# Design review: a nanobody against a MarR family regulator

The target is a protein from Actinomycetes annotated as a MarR family transcriptional regulator, and the sequence here may be a single domain of it.

Target sequence: MSLDVVLKSVREEPSAEDGYRVLVDRLWPRGVSKERAALDEWCQEIAPSGELRRGFHHGEISWEEFQARYRAELAQPERAEAVAHLRGLAERGRLTLLYGTRNGNQRSNAPVLREVLLRR

Starting nanobody, 120 residues: QVQLVESGGGMVQPGGSLRLSCAASGFEIIFRRMSWVRRAPGKGPEWVSDIYAFSGYIYYADSVKGRFTISRDNAKNTLYLQMNSLKPEDTALYYCVKRPFFRGLEGDSWGQGTQVTVSS

Here is the predicted structure of the unmutated complex.
């Protein structure tokens, strides 16, 4: 029924079971080399805008507001190709959305993006 | 400078085999998703196979499953396509394609192609 989209920290050991490994943060994670990250792709253009990321990081935007604004950003025409690209990859097999932030599987862009990708 | 040089094409009878090679330079193939794509006479590009970067996941178009095998030799920086049980409809110019790591900043990189002709 649904696509196979999972979340994983870029700092966890890569696994062949991860399928397509894509970093979805705007900024490169500190202390992680490209070789050790073992990415297939860094998709910066899918990440929240710098303004939105900074506002949430600085506590100026609630989690609820962040989610709503990020979903709105993903719905904009300029993001459509990137969203379709990631969906297309998820249709082939597992798509692993990598995040570099602490607890990025909870209050971050990654879980919101996963929900958007799973909705058709 | 990224360069991809395909070789190994030629003329073969139906049921025959060919092995295509793609010598890559300017990057390491282990760090990129690599594809084989073909163009038959009068047709647009048709995706044939992918191999993902570190995971090494492999996907094939339905039309070639069971007959074609993608592989790579990371030490030689070379991508391969073993083609068995060749059919006339496999006649095409075959391209090696490097898919971008930095989506949004890079496009695909293509070789010049190697011709495969299957005829009796």
């Amino acid at each position: 029924m649904s696509l196979d989209v999972v979340l994983k920290s870029v700092r966890e050991e890569p696994s062949a079971e991860d399928g397509y490994r894509v970093l979805v943060d705007r900024l490169w994670p500190r202390g992680v080399s490209k070789e050790r990250a073992a990415l297939d792709e860094w998709c910066q253009e899918i990440a929240p805008s710098g303004e939105l990321r900074r506002g949430f990081h600085h506590g100026e935007i609630s989690w609820e507001e962040f989610q709503a604004r990020y979903r709105a950003e993903l719905a904009q025409p300029e993001r459509a190709e990137a969203v379709a690209h990631l969906r297309g990859l998820a249709e082939r097999g597992r798509l692993t959305l990598l995040y570099g932030t602490r607890n990025g599987n909870q209050r971050s862009n990654a879980p919101v993006l996963r929900e958007v990708l799973l909705r058709r | 400078q990224v360069q991809l040089v395909e070789s190994g094409g030629g003329m073969v009878q139906p049921g025959g085999s060919l092995r295509l090679s793609c010598a890559a330079s300017g990057f390491e193939i282990i760090f990129r998703r690599m594809s084989w794509v073909r163009r038959a006479p009068g047709k647009g590009p048709e995706w044939v196979s992918d191999i993902y970067a570190f995971s090494g996941y492999i996907y094939y178009a339905d039309s070639v499953k069971g007959r074609f095998t993608i592989s790579r030799d990371n030490a030689k920086n070379t991508l391969y396509l073993q083609m068995n049980s060749l059919k006339p409809e496999d006649t095409a110019l075959y391209y090696c394609v490097k898919r971008p790591f930095f989506r949004g900043l890079e496009g695909d990189s293509w070789g010049q192609g190697t011709q495969v002709t299957v005829s009796s």

The site spans loops, helices and a strand. On the target, it includes A16, E17, G19 and Y20, an acid-rich stretch from E35 to E45, and later residues including E81, H85 and R92. Numbering runs sequentially along each chain and follows no antibody scheme.

In the starting binder, CDR2 lies across target A16, G19, Y20, A38 and D40. Binder W47, D50 and Y59 gather around target R92, while CDR3 runs alongside target W42. All structures and binding effects described here are inferred by computation, and none is an experimental observation.

## Round 1: F54G

F54G weakens the modelled interaction, and the starting design remains the running best. Binder F54, in CDR2, rests against target A38, whereas the glycine variant cannot be placed reliably on the target. Glycine removes the nonpolar side chain and loosens the backbone, either of which may unsettle the loop.

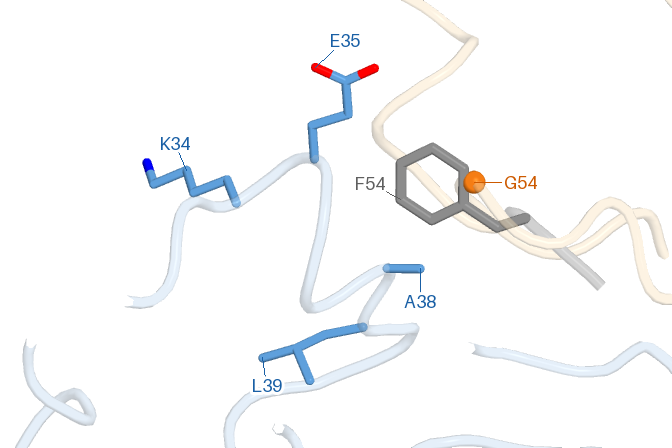
Binder F54G is shown near target K34, E35, A38 and L39, with the old side chain in gray, the new residue in orange and the target's residues in blue. The close-ups each come from a single predicted structure, whose polar contacts are dashed; the description keeps to bonds found in a majority of the models.

## Round 2: F31Y

With F31Y, the modelled interaction is essentially unchanged, and the replacement is not kept. Binder F31 in CDR1 only grazes target L39, and tyrosine finds no consistent partner. Binder F102 picks up a contact with target Q44, without evident benefit. Position 31 seems too peripheral for an added hydroxyl to matter.

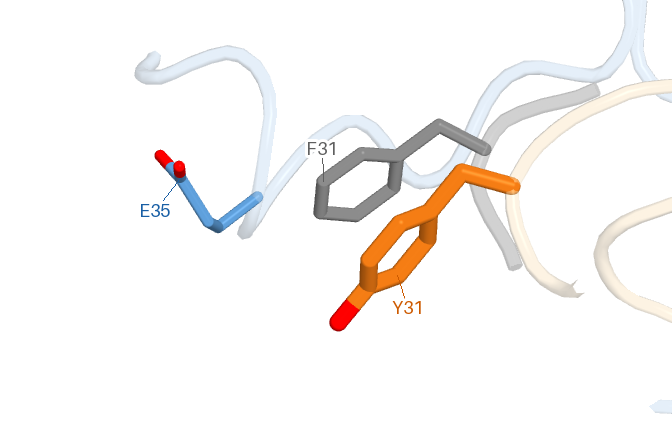
Binder F31Y is shown beside target E35.

## Round 3: F54R+G104S

F54R+G104S gives a weaker modelled interaction and is dropped. Beforehand, binder F54 touches target A38, and G104 in CDR3 brushes target E45; afterward, the binder's position is uncertain. A new charge at 54 or the loss of glycine's flexibility at 104 could be responsible, and this round cannot separate them.

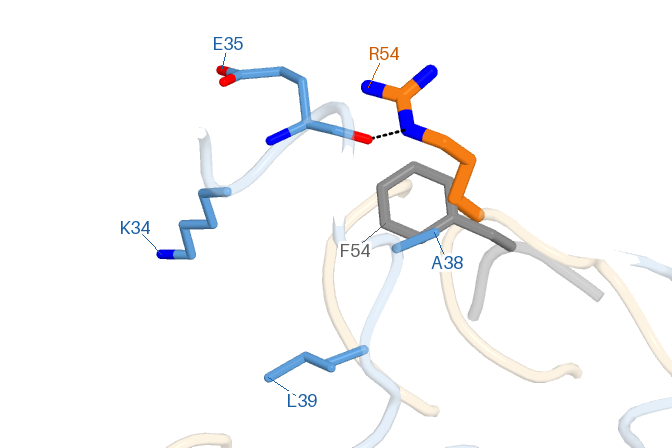
Binder F54R is shown with target K34, E35, A38 and L39.

## Round 4: Y57W

Y57W strengthens the modelled interaction and becomes the running best. Binder Y57 in CDR2 hydrogen-bonds to the backbone of target A16 and lies against A16 and G19. Tryptophan keeps that bond and the G19 contact while reaching target E17 and R94, and binder S55 now meets target A16. The larger ring system probably helps by covering more surface while still offering a hydrogen-bond donor.

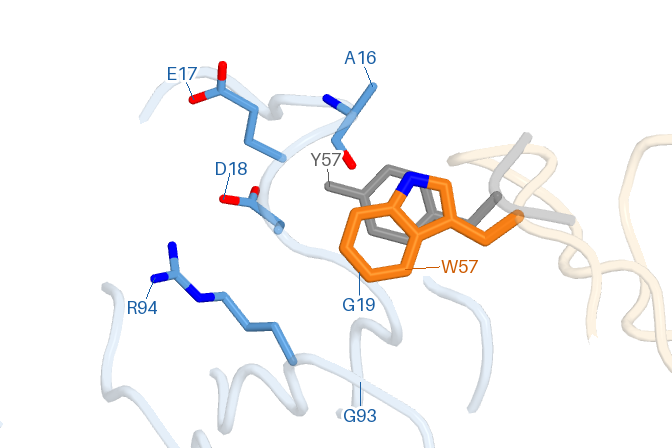
Binder Y57W is shown among target A16, E17, G19, G93 and R94.

## Round 5: F54R

The modelled interaction gets weaker with F54R, so phenylalanine stays. In the running best, binder F54 contacts target P14, S15, R21 and A38, and its backbone hydrogen-bonds to target D40. Arginine keeps only the A38 contact and turns to target E35, touching it and bonding to its backbone. Binder S55 also loses target A16. The new polar contact apparently cannot make up for the lost packing.

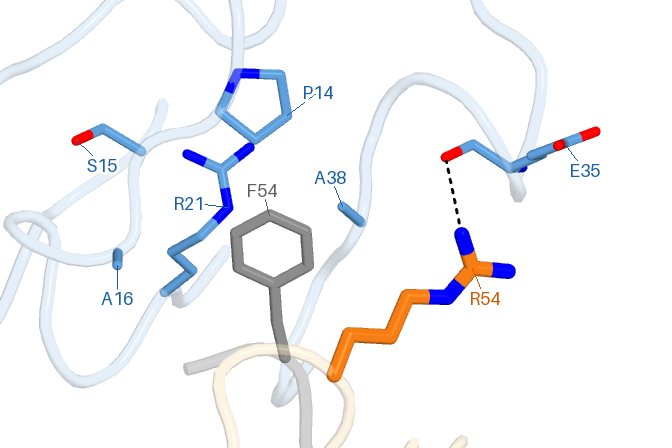
Binder F54R is shown with target P14, S15, R21, E35 and A38.

## Round 6: Y52V

Y52V makes the modelled interaction much weaker and is discarded. Binder Y52 in CDR2 sits against target Y20 and L89, an aromatic and aliphatic surface well suited to a ring. The valine variant has no dependable placement, perhaps because its short, branched side chain cannot reach that surface.

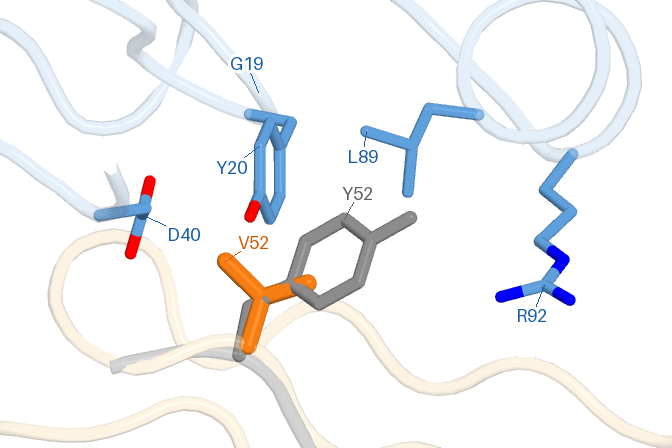
Binder Y52V is shown with target Y20, D40, L89 and R92.

## Round 7: A53H+Y59Q

Under A53H+Y59Q, the modelled interaction weakens sharply, and neither replacement is kept. Both sit in CDR2, where the backbone of A53 hydrogen-bonds to target D40 and Y59 lies against target R92. The variant's binding arrangement is unresolved. Histidine may crowd the close backbone approach, or glutamine may be a poor substitute for a ring beside arginine.

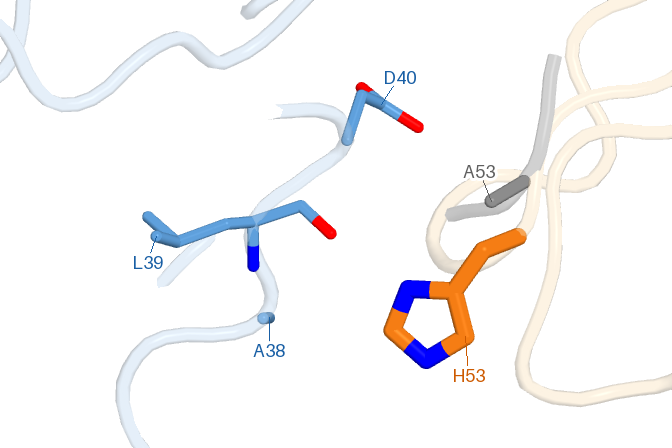
Binder A53H is shown next to target A38, L39 and D40.

## Round 8: R33K+A53H

R33K+A53H leaves the modelled interaction far weaker, so the running best stands. Binder R33 in CDR1 leans on target Y20, close to the like charge of target R92, and binder A53 bonds through its backbone to target D40. No trustworthy complex emerges for the variant. A53H is shared with round 7, which makes it a suspect, but neither round isolates it.

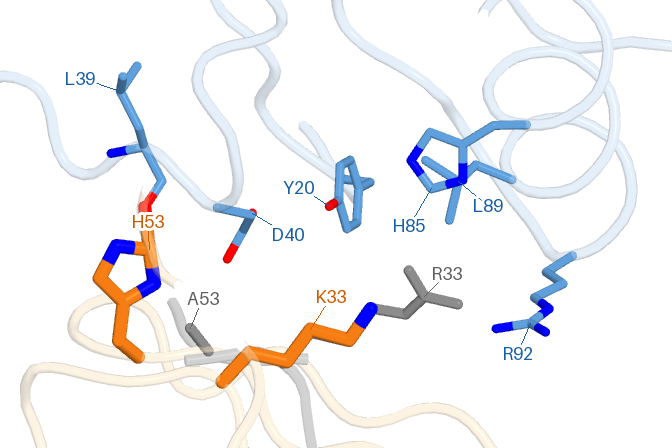
Binder R33K+A53H is shown with target Y20, L39, D40 and R92.

## Round 9: R103I

A much weaker modelled interaction follows R103I, which is set aside. Binder R103 in CDR3 forms a salt bridge with target E45, contacts target E41, C43 and H85, and pairs its backbone with that of target W42. With isoleucine, the binder has no well-defined position. This acidic patch probably needs a long, positively charged side chain, and isoleucine is short and neutral.

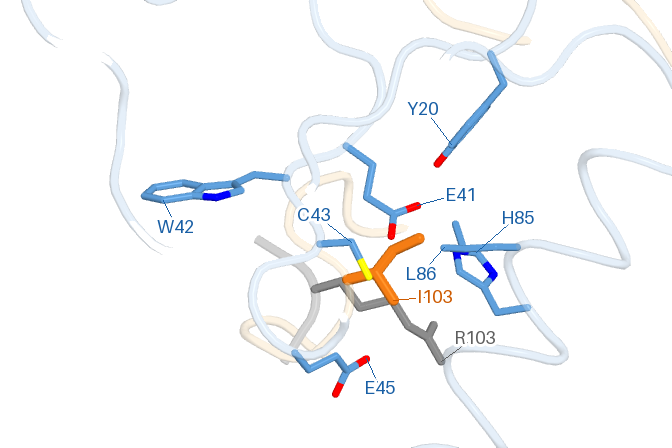
Binder R103I is laid onto the earlier design's pose near target E41, W42, E45 and H85.

## Round 10: R32I+W57Y

R32I+W57Y weakens the modelled interaction and is not adopted. Isoleucine removes the CDR1 charge that sits near target K34, but makes no lasting contact of its own. Tyrosine at 57 keeps target G19 and the bond to target A16 while losing target E17 and R94, and binder S55 leaves A16. Undoing round 4 could account for the decline, and any relief of repulsion at 32 is too small to offset it.

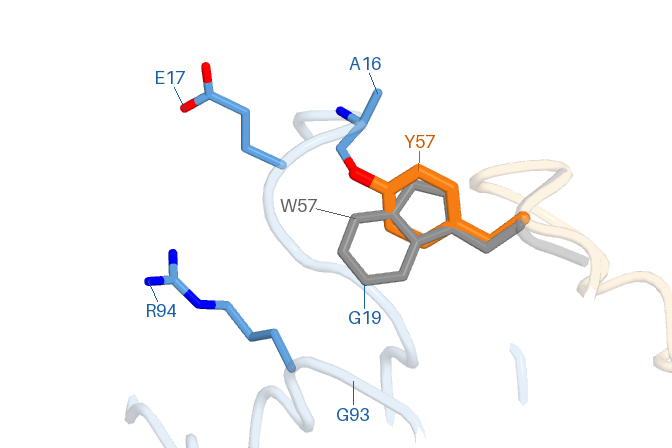
Binder W57Y is shown with target A16, E17, G19 and R94.

## Round 11: R33W

With R33W, the modelled interaction becomes far weaker, and arginine is retained. Binder R33 touches target Y20 despite the nearby positive charge of target R92. Tryptophan removes that charge pairing, yet the variant cannot be positioned with confidence. Its rigid bulk may not fit where a flexible arginine does, so apparent repulsion alone is a poor guide to what can be replaced.

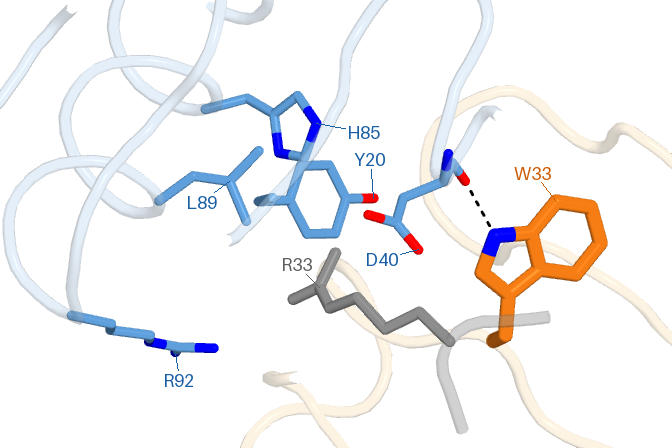
Binder R33W is shown with target Y20, D40, L89 and R92.

## Round 12: W57Y+R103K

W57Y+R103K greatly weakens the modelled interaction, leaving the running best unchanged. The pair alters the binder's contacts around target G19 and its salt bridge to target E45, and the resulting geometry is uncertain. W57Y alone would simply restore the starting design, which has a defined interface, so lysine is implicated. Positive charge seems insufficient at 103 without arginine's reach and broad hydrogen-bonding head.

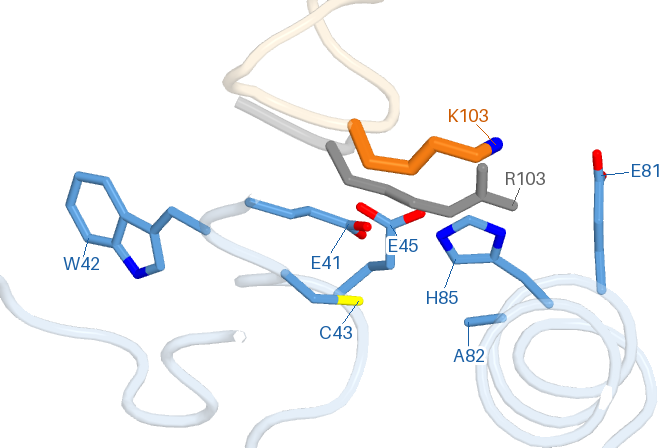
Binder R103K is shown with target E41, W42, E45, E81 and H85.

## Round 13: Y52S+F102L

The modelled interaction is much weaker with Y52S+F102L, and both replacements are dropped. Binder Y52 had covered target Y20 and L89, and F102 in CDR3 had rested on target W42. Without these rings, no credible placement is found. Round 6 suggests that shrinking position 52 could be enough, so leucine's own effect is unknown.

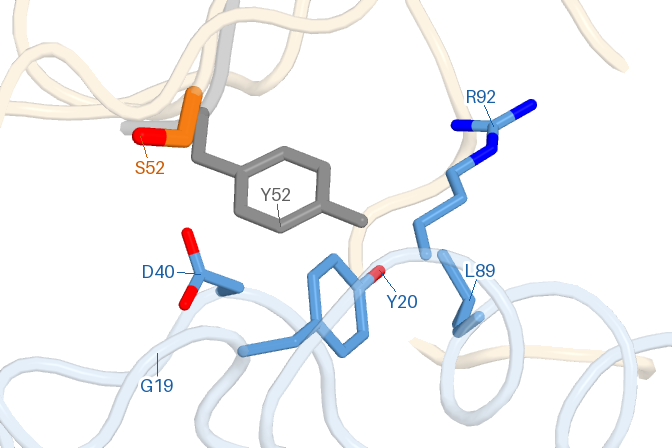
Binder Y52S is laid onto the earlier design's pose beside target Y20, D40, L89 and R92.

## Round 14: F102R

F102R also produces a far weaker modelled interaction and is not carried forward. Binder F102 lies against the aromatic target W42, while the arginine variant settles into no clear arrangement. A likely reason is that this contact suits a nonpolar ring, and a charged group would have to shed water to occupy it.

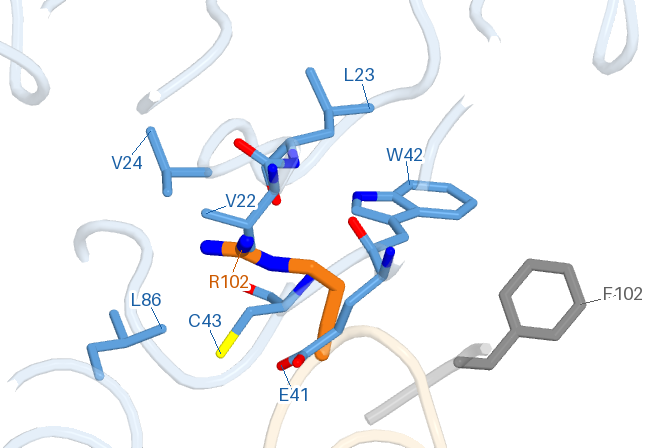
Binder F102R is laid onto the earlier design's pose near target V22, V24, W42 and L86.

## Round 15: F54I+F101I

F54I+F101I makes the modelled interaction much stronger, and both replacements join W57 in the running best. In CDR2, I54 keeps target A38 but gives up target P14, S15 and R21 and the backbone bond to target D40. In CDR3, I101 retains target L39 and W42, including the backbone pairing with W42, and exchanges target W28 and K34 for E41.

Neighbours shift too. Binder Y52 gains contact with target D40 and a hydrogen bond to target R92. Binder R103 adds a salt bridge to target E41, while losing its backbone bond to target W42 and its packing against target E45, though the E45 salt bridge survives. Smaller hydrophobic side chains may let both loops seat more favorably, but neither replacement can be credited alone.

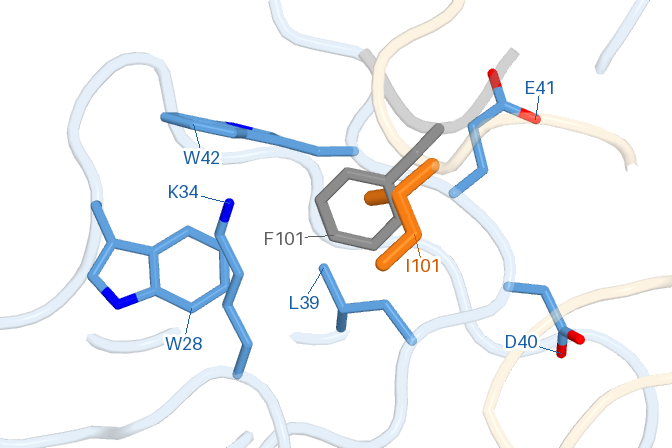
Binder F101I is shown with target W28, K34, L39, E41 and W42.

## Round 16: W57L

After W57L, the modelled interaction is far weaker, so tryptophan stays. Binder W57 bonds to the backbone of target A16 and spreads over target E17, G19, G93 and R94, whereas leucine only skims G19. Binder S55 loses its hydrogen bond to the backbone of target G19. Binder R103 regains its backbone bond with target W42, but that apparently cannot compensate for losing a broad ring and its donor.

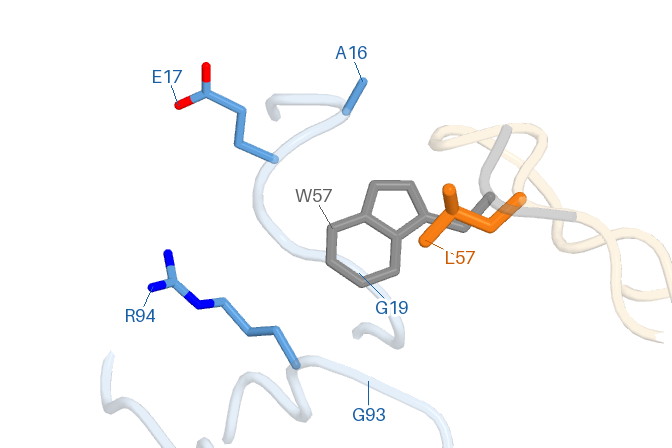
Binder W57L is shown with target A16, E17, G19, G93 and R94.

## Round 17: Y52A+Y59V

Y52A+Y59V weakens the modelled interaction severely, and the running best holds. Binder Y52 had contacted target G19, Y20 and D40 and bonded to target R92, but alanine hardly reaches D40. Valine at 59 keeps only a trace of the R92 contact. Binder W47 and D50 lose their hold on R92 as well, and binder W57 now touches it but loses its bond to target A16. The two tyrosines may support the whole cluster around target R92, though their shares cannot be separated.

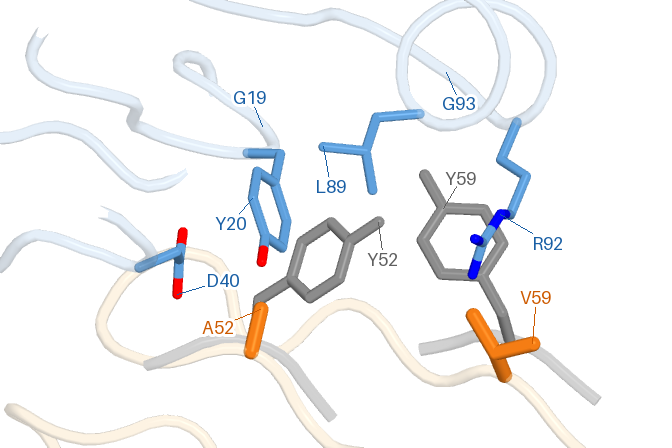
Binder Y52A+Y59V is shown with target G19, Y20, D40 and R92.

## The resulting design and what the target favors

The overall best is the round 15 design, which carries F54I+Y57W+F101I relative to the start. Its modelled interaction is much stronger than the starting design's, although the interface is predicted with only moderate confidence.

Final sequence: QVQLVESGGGMVQPGGSLRLSCAASGFEIIFRRMSWVRRAPGKGPEWVSDIYAISGWIYYADSVKGRFTISRDNAKNTLYLQMNSLKPEDTALYYCVKRPIFRGLEGDSWGQGTQVTVSS

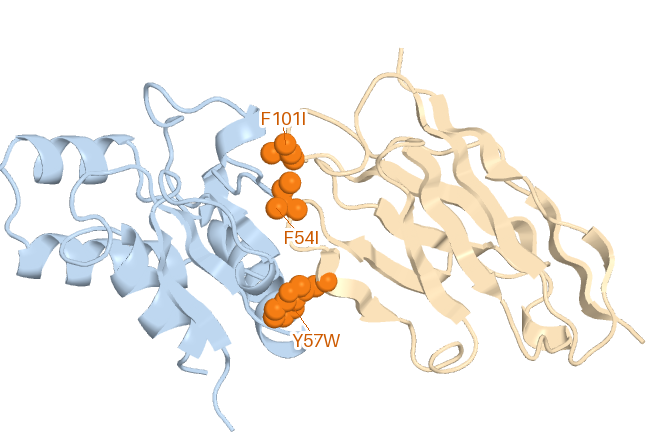
The whole final complex is shown with the target in pale blue, the binder in pale orange and the side chains that differ from the start as orange spheres.

The predictions favor an aromatic CDR2. Binder position 57 does best with tryptophan, which bonds to the backbone of target A16 and reaches both E17 and R94 on the target. Position 52 favors tyrosine, linking target Y20, D40 and R92. Binder W47, D50 and Y59 complete the cluster around target R92, and A53 bonds through its backbone to target D40. These four look worth preserving, although none is varied alone.

At binder positions 54 and 101, the predictions favor hydrophobic side chains facing target A38, L39 and W42, with isoleucine preferred to phenylalanine when both change together. The rest of the CDR3 contact favors phenylalanine at 102 and arginine at 103, which forms salt bridges with target E41, E45 and E81. In CDR1, arginine remains the best-supported choice at 33, while 31 accepts phenylalanine or tyrosine.

The predictions argue against small side chains at binder position 52, glycine or arginine at 54, leucine at 57, tryptophan at 33, arginine at 102, and isoleucine or lysine at 103. Histidine at 53 and non-aromatic residues at 59 also warrant caution, though that evidence comes only from paired replacements.